# Mutating a minibinder against a DUF5376 family protein

The target is a DUF5376 family protein from Eikenella.

Target sequence: MKLIYAYWFNPGYNQHEPICLSYEANERNLPSEPDHTTDFEEERILAALLGNSDSLYSAPFAKDKLNNPSVKRQLISTEGWDAEIVGDEVQMRFAFASEDPEDEDYQPILFLPRKEVAYAMEKWLAFLQRDIDPNYSEIIDTKEAYR

Starting binder sequence: LEEKIEELREELDELIEMVEEVFFEVEPGELEEYKQRVREAMAEKIEKAGKNLAEDDEELQRVVFAFFRLKGLFTYALREGKPELYFERFLEKL

Co-folded model of the target and the binder:
Amino acid sequence: MKLIYAYWFNPGYNQHEPICLSYEANERNLPSEPDHTTDFEEERILAALLGNSDSLYSAPFAKDKLNNPSVKRQLISTEGWDAEIVGDEVQMRFAFASEDPEDEDYQPILFLPRKEVAYAMEKWLAFLQRDIDPNYSEIIDTKEAYR
Amino acid sequence: LEEKIEELREELDELIEMVEEVFFEVEPGELEEYKQRVREAMAEKIEKAGKNLAEDDEELQRVVFAFFRLKGLFTYALREGKPELYFERFLEKL
């Protein structure tokens, strides 16, 4: 999975703040605006999980649990995503979707590789701890987790 | 802990008013129904956490997470234009 970590100007707060985008979304939507899609692509879902994670509580918590091999099952949910560590996977579902396949708003459980999520989350927390620099960005390739 | 519970009650009162911003096109009677459903569901969780203050903060953590999801409801309901559907899903998972 490929992600971009950058800064965007949030006119609501009149300041720059961190943003995480999927690599495909960045080619189309530019770093100046958050990716608001609820598409089920792995990169977009991972970007949404990270974008909902803060440097004070949720990102440090998730990073510590993801990196602990004795943790086999742990909720790491965000305000918009049900997320759970289950063995070597992170299982995700949109918080406001149906779990019943017969419903129009049904969404299946989505599976992300735990090692790739752990890598991305570690890099995201480090990015959140940087001084804001509107000209700085990082491209994250989560396949580096296997090297 | 009692101070934290009172803070949550005050926050609930503020968040209840945000229901009007999400459901601005519904009839006033229906709007009050949405407000009351949120109030009842969240107040029950807050009361349960208040009874367990001295021994275990697990119930407090569940209340804090429920507030987190309520804020998510407002964000995503407005963004996706599906306030009624997301409201029902919020209550089902609460």

Every structure and binding outcome described here comes from computation, and none has been measured.

## Variant 1: Y76->R + K93->R

Our model estimates that Y76->R + K93->R greatly diminishes binding relative to the starting design, which serves as the first reference. There, binder Y76 lies in helix 3 and rests against target G80, F94 and F96. Binder K93, in helix 4, forms a salt bridge with target D82 and hydrogen bonds to the target backbone at F94, A95 and A97.

The variant has no reliable bound structure. Arginine at 76 brings a charge to a nonpolar patch, while at 93 it keeps the charge but changes the hydrogen-bonding geometry. Either could be costly, and the pair is discarded.

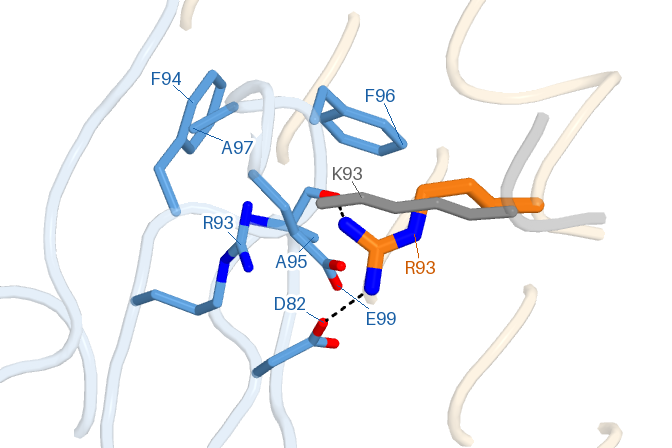
Binder mutation K93->R near target D82, F94, A95 and A97, with the old side chain in gray, the new one in orange and target residues in blue. In every panel, a dashed line is a polar contact in that particular model; a bond that most other predictions lack is treated as absent in the text.

## Variant 2: F65->L

The F65->L variant is predicted to bind more weakly than the reference. Binder F65, in helix 3, lies against target S77, and with leucine in its place the binder cannot be positioned with confidence. Leucine is still hydrophobic but is smaller and lacks a flat face, which suggests that the size or shape of the ring matters. F65 stays.

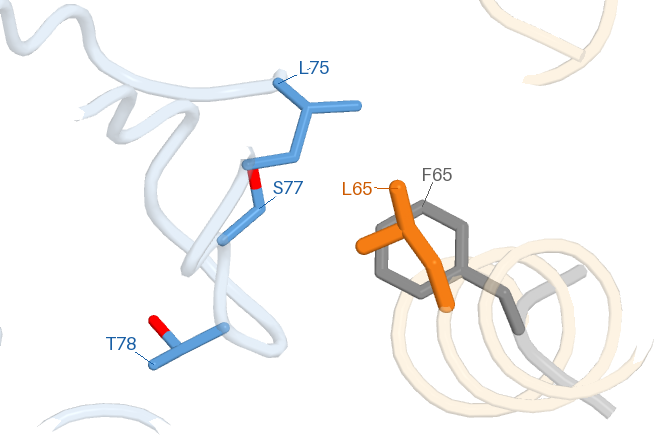
Binder mutation F65->L with target L75, S77 and T78.

## Variant 3: Y76->E + Y86->F

Binding after Y76->E + Y86->F is predicted to be far worse than that of the reference. Binder Y76 and Y86, the latter in helix 4, both touch target F94 and F96, forming an aromatic cluster. No dependable complex emerges for the variant.

Phenylalanine at 86 removes only a hydroxyl group, whereas glutamate at 76 replaces a ring with a charge that is costly to bury. Chemistry makes the glutamate the likelier cause, although this variant cannot separate the two. Both tyrosines are retained.

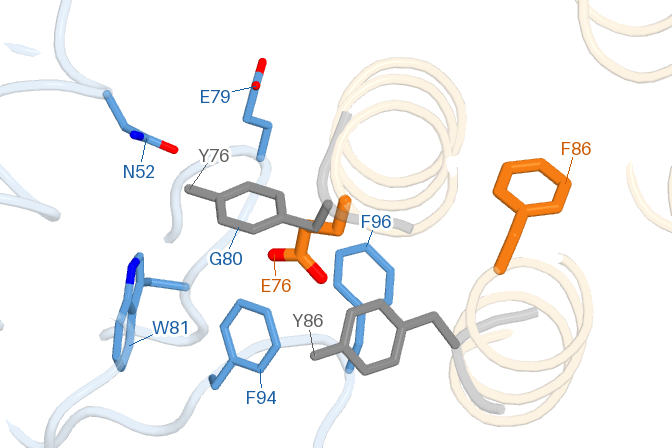
Binder mutations Y76->E + Y86->F, laid onto the reference pose, with target G80, F94 and F96.

## Variant 4: F65->Q

Our model estimates that F65->Q sharply reduces binding. The ring that touches target S77 gives way to a flexible, polar amide, and the binding mode becomes uncertain. The penalty is larger than with leucine, so binder position 65 appears to need nonpolar bulk, even though its partner is a serine. The reference is unchanged.

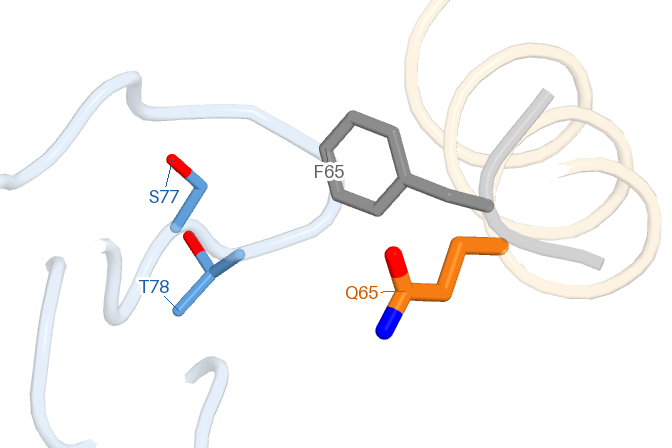
Binder mutation F65->Q, laid onto the reference pose, with target S77 and T78.

## Variant 5: L73->A

The L73->A variant is expected to show weaker binding than the reference. Binder L73, in helix 3, is one of several side chains gathered around target F96. The alanine variant yields no trustworthy arrangement of the two proteins. A lone methyl group probably cannot reach the target ring and would leave a gap in the hydrophobic packing, so leucine is kept.

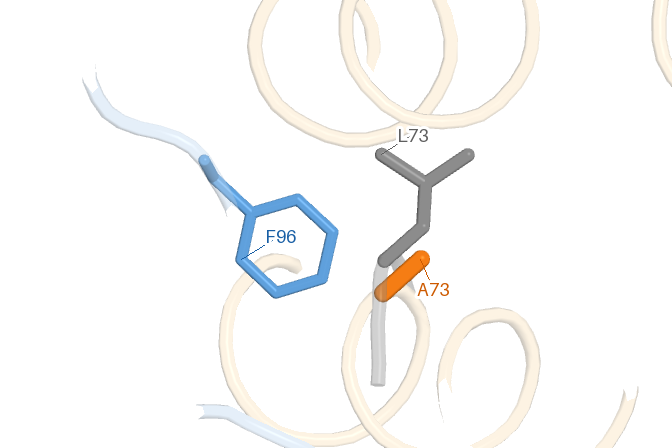
Binder mutation L73->A with target F96.

## Variant 6: F68->L + Y86->K

Predicted binding after F68->L + Y86->K falls far below that of the reference. Binder F68, in helix 3, covers target loop residues T78 and E79, while binder Y86 meets target F94 and F96. The variant's position on the target is unresolved.

Two rings are lost at once, one to a smaller hydrophobic group and the other to a charged chain beside the target's phenylalanines. Their separate costs are unknown, and neither mutation is carried forward.

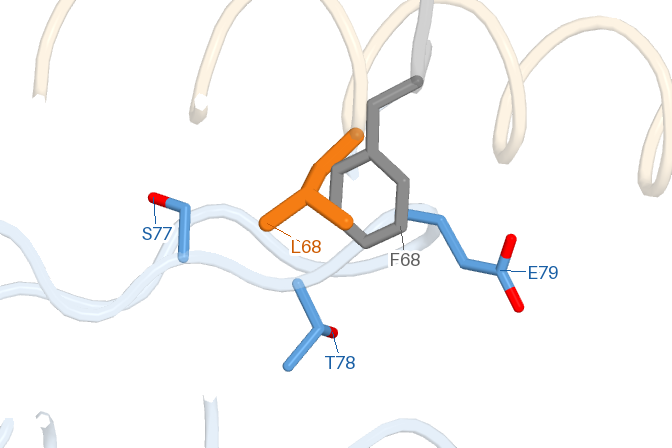
Binder mutation F68->L with target S77, T78 and E79.

## Variant 7: E80->F

Our model estimates that E80->F greatly weakens binding. Binder E80, in helix 3, makes no persistent contact with the target, and the variant gives no reliable complex, so the contacts do not explain the result. A bulky ring might crowd the edge of the interface, or the acidic group might matter indirectly. The mutation is dropped.

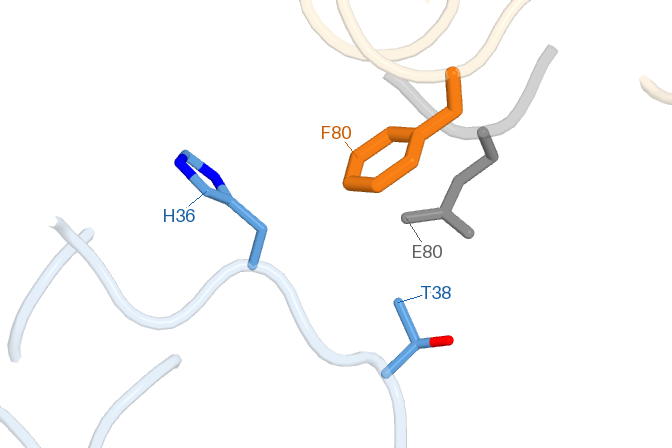
Binder mutation E80->F, laid onto the reference pose, with target H36 and T38.

## Variant 8: Y76->R

The Y76->R variant is expected to bind far more weakly than the reference. The packing of binder Y76 against target G80, F94 and F96 is replaced by no well-defined binding mode. Arginine can stack on aromatic rings, but here it apparently cannot stand in for tyrosine.

This mutation alone is enough to produce a large predicted loss like that of variant 1, which leaves the effect of K93->R undetermined. Y76 remains.

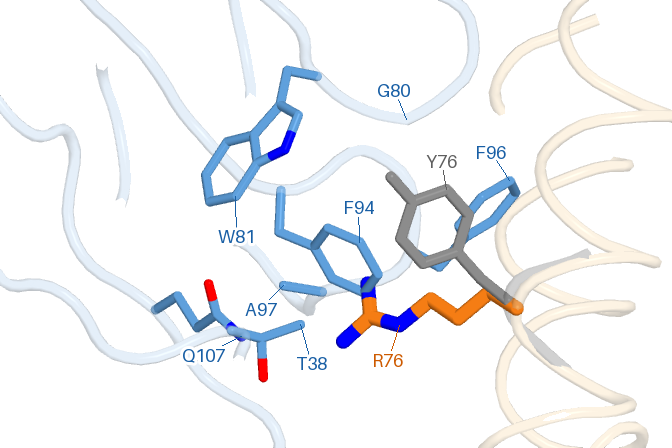
Binder mutation Y76->R, laid onto the reference pose, with target G80, W81, F94 and F96.

## Variant 9: Y76->F + E80->R

Binding after Y76->F + E80->R is computed to be much worse than that of the reference. Phenylalanine preserves the ring that meets target G80, F94 and F96 but lacks the hydroxyl. One helical turn away, arginine lengthens binder residue 80 and reverses its charge, at a position with no lasting target contact.

The variant cannot be placed reliably, and the loss could stem from either mutation or both. Neither is adopted.

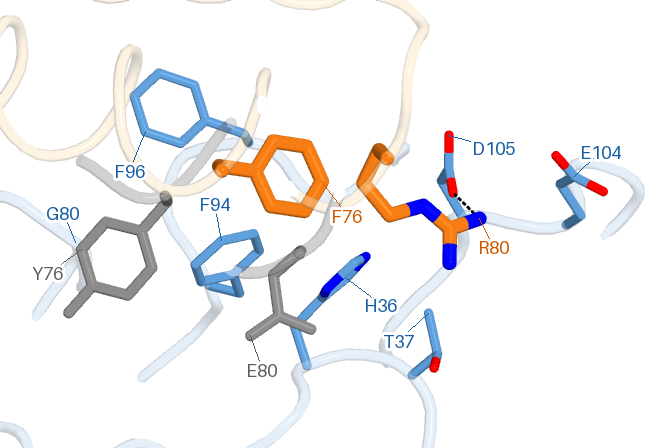
Binder mutations Y76->F + E80->R with target H36, G80, F94 and F96.

## Variant 10: E80->D

Our model estimates that E80->D greatly boosts binding. Aspartate keeps the negative charge and is one methylene shorter. Where binder E80 has no stable partner, D80 just grazes target F94.

So faint a contact does not account for so large a change. Together with the phenylalanine and arginine variants, the result suggests that a short, acidic side chain fits best here. This variant becomes the reference.

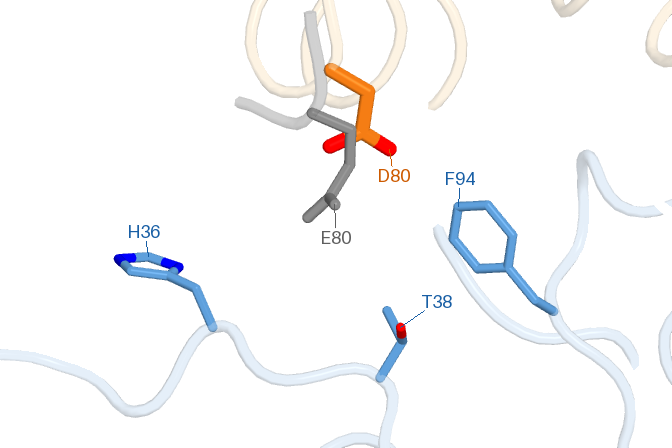
Binder mutation E80->D with target H36, T38 and F94.

## Variant 11: R62->Y + R69->Q

The R62->Y + R69->Q variant is expected to bind far more strongly than the new reference. Both positions lie in binder helix 3. R62 has no consistent target contact, whereas Y62 lays its ring against target L75, a suitably nonpolar partner.

Binder R69 donates hydrogen bonds to the target backbone at T78 and W81, forms a salt bridge with target D82, and touches target A95 and F96. The shorter, neutral Q69 keeps both backbone bonds and the A95 contact, hydrogen bonds to D82, and touches target E79 instead of F96. An amide thus appears able to satisfy these polar groups without a charge.

Elsewhere, binder helix 2 engages the target, with K51 against target Y57 and L53 against target Y57 and F61. Binder F68 loses its contact with target E79, and binder K93 loses its backbone bonds to target F94 and A97. The predicted gain cannot be assigned to one mutation, and both join D80 in the reference.

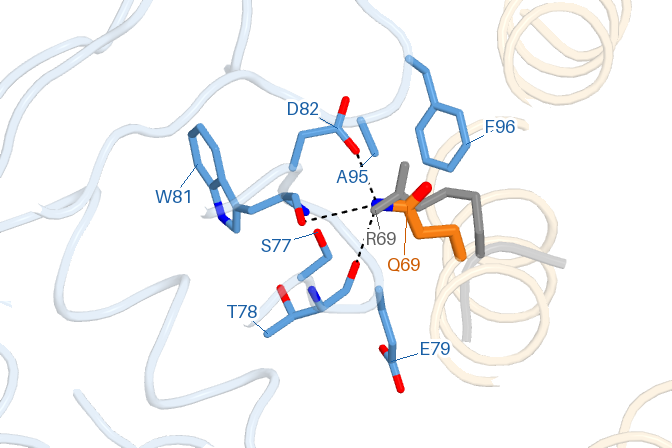
Binder mutation R69->Q with target T78, E79, W81, D82 and A95.

## Variant 12: K93->E

Binding after K93->E is predicted to be worse than that of the reference. Binder K93 pairs with target D82 and hydrogen bonds to the backbone of target A95. Glutamate gives up both interactions. It finds a salt bridge with target R93, but also sits close to the acidic target residues D82 and E99.

Repulsion probably outweighs the new pairing. Contacts between binder Q69 and target A95, and between binder Y76 and target H36, also disappear. Lysine is retained.

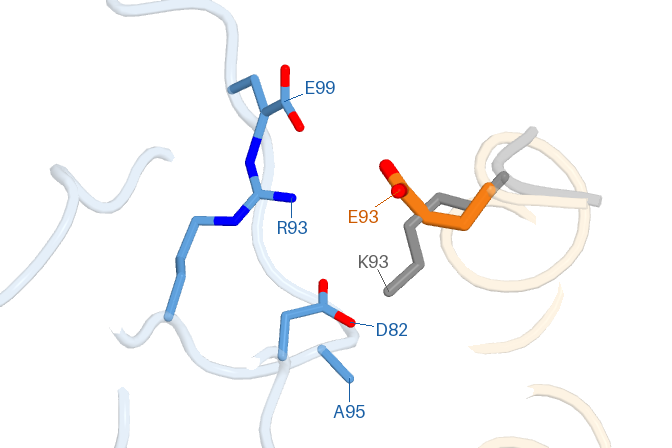
Binder mutation K93->E with target D82, R93, A95 and E99.

## Variant 13: E47->L

Our model estimates that E47->L severely diminishes binding. Binder E47, in helix 2, only brushes target Y57. Although leucine is a plausible partner for an aromatic ring, the variant has no convincing bound structure. The one marginal contact leaves this loss unexplained, and E47 stays.

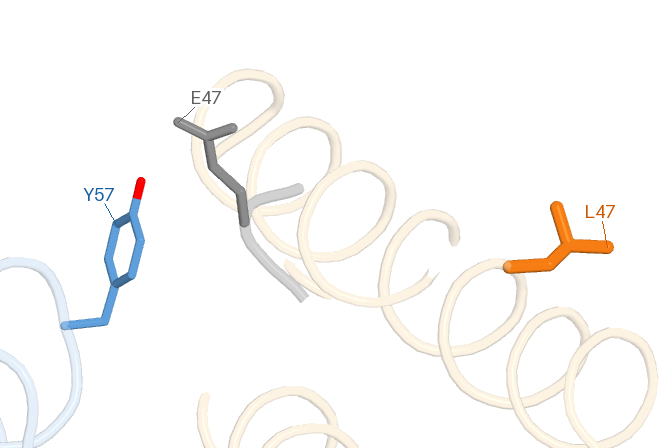
Binder mutation E47->L, laid onto the reference pose, with target Y57.

## Variant 14: Q61->I + F65->I

The Q61->I + F65->I variant is predicted to show weaker binding than the reference. Binder Q61, in helix 3, touches target F61 and hydrogen bonds to target Q74; isoleucine preserves the packing but cannot make the bond. Binder F65 now spans target L75, I76 and S77, whereas the smaller I65 misses I76.

Binder V64 and F68 gain contacts with target Y57, and F68 also with target T78, but binder K51 and L53 lose their hold on the Y57 and F61 patch. The outcome agrees with the earlier preference for a ring at binder position 65, though position 61 may contribute. Both mutations are discarded.

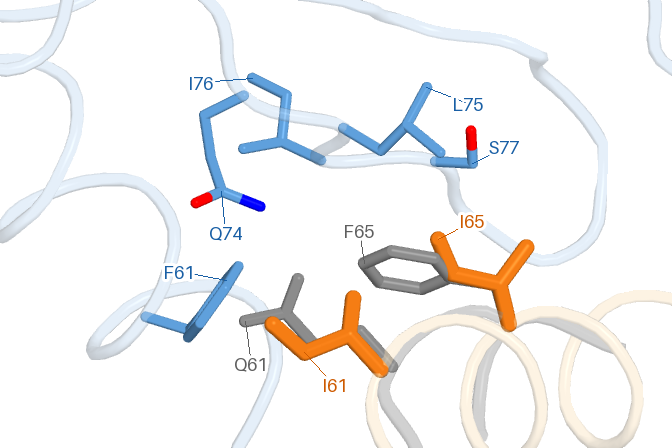
Binder mutations Q61->I + F65->I with target F61, Q74, L75, I76 and S77.

## Variant 15: L53->A

Modelled binding after L53->A is far worse than that of the reference. Binder L53, in helix 2, reaches both target Y57 and F61, while alanine makes no sustained target contact. Binder K51 also leaves target Y57, and two salt bridges vanish: binder D56 with target K65, and binder K71 with target E79.

Binder V64 and F68 meet target Y57 instead, and binder F65 meets target F61, without making up the difference. Leucine therefore seems to anchor this side of the interface, and it is kept.

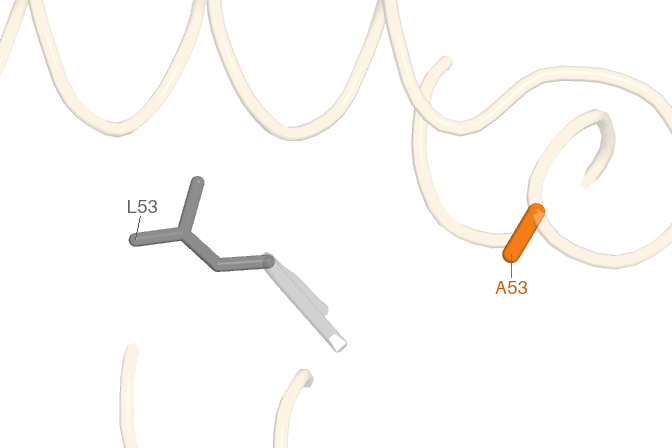
Binder mutation L53->A, with the reference binder laid onto the variant's pose and no target residue near enough to be drawn.

## The final design

The best design overall is variant 11, which carries R62->Y + R69->Q + E80->D. It is predicted to bind far better than the starting design, through a confidently modelled interface.

Final binder sequence: LEEKIEELREELDELIEMVEEVFFEVEPGELEEYKQRVREAMAEKIEKAGKNLAEDDEELQYVVFAFFQLKGLFTYALRDGKPELYFERFLEKL

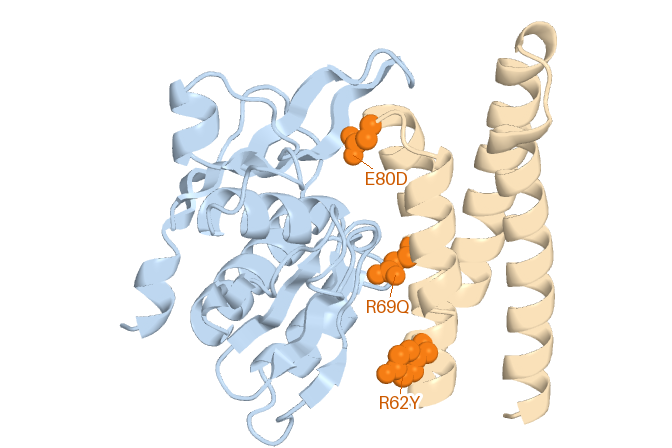
The whole final complex, with the target in pale blue, the binder in pale orange and the side chains that differ from the start as orange spheres.

## What the target wants from a binder

The predictions favor large hydrophobic side chains around target F94 and F96, supplied by binder L73, Y76, Y86 and F90. Tyrosine at 76 also hydrogen bonds to target E33 and N52 in the final design. Every variant that shrinks L73 or puts a charge at 76 or 86 fares worse, although 86 is never mutated alone.

Along target L75 to S77, the predictions favor phenylalanine at binder position 65 over smaller or polar residues. The best design adds tyrosine at 62 and glutamine at 69, which are tested only together; the glutamine bonds to target D82 and the backbone of target T78 and W81. Target Y57 and F61 call for a side chain with the reach of leucine at binder position 53, with binder Q61 alongside.

The target's acidic groups are met by basic binder residues: K93 at target D82, R89 at target D103 and D105, K71 at target E79, and R79 at target E33. Of these, only 93 is mutated, and an acid there is disfavored. At the margins, the predictions favor a short aspartate at binder position 80 and glutamate at 47, and they argue against phenylalanine at the former and leucine at the latter.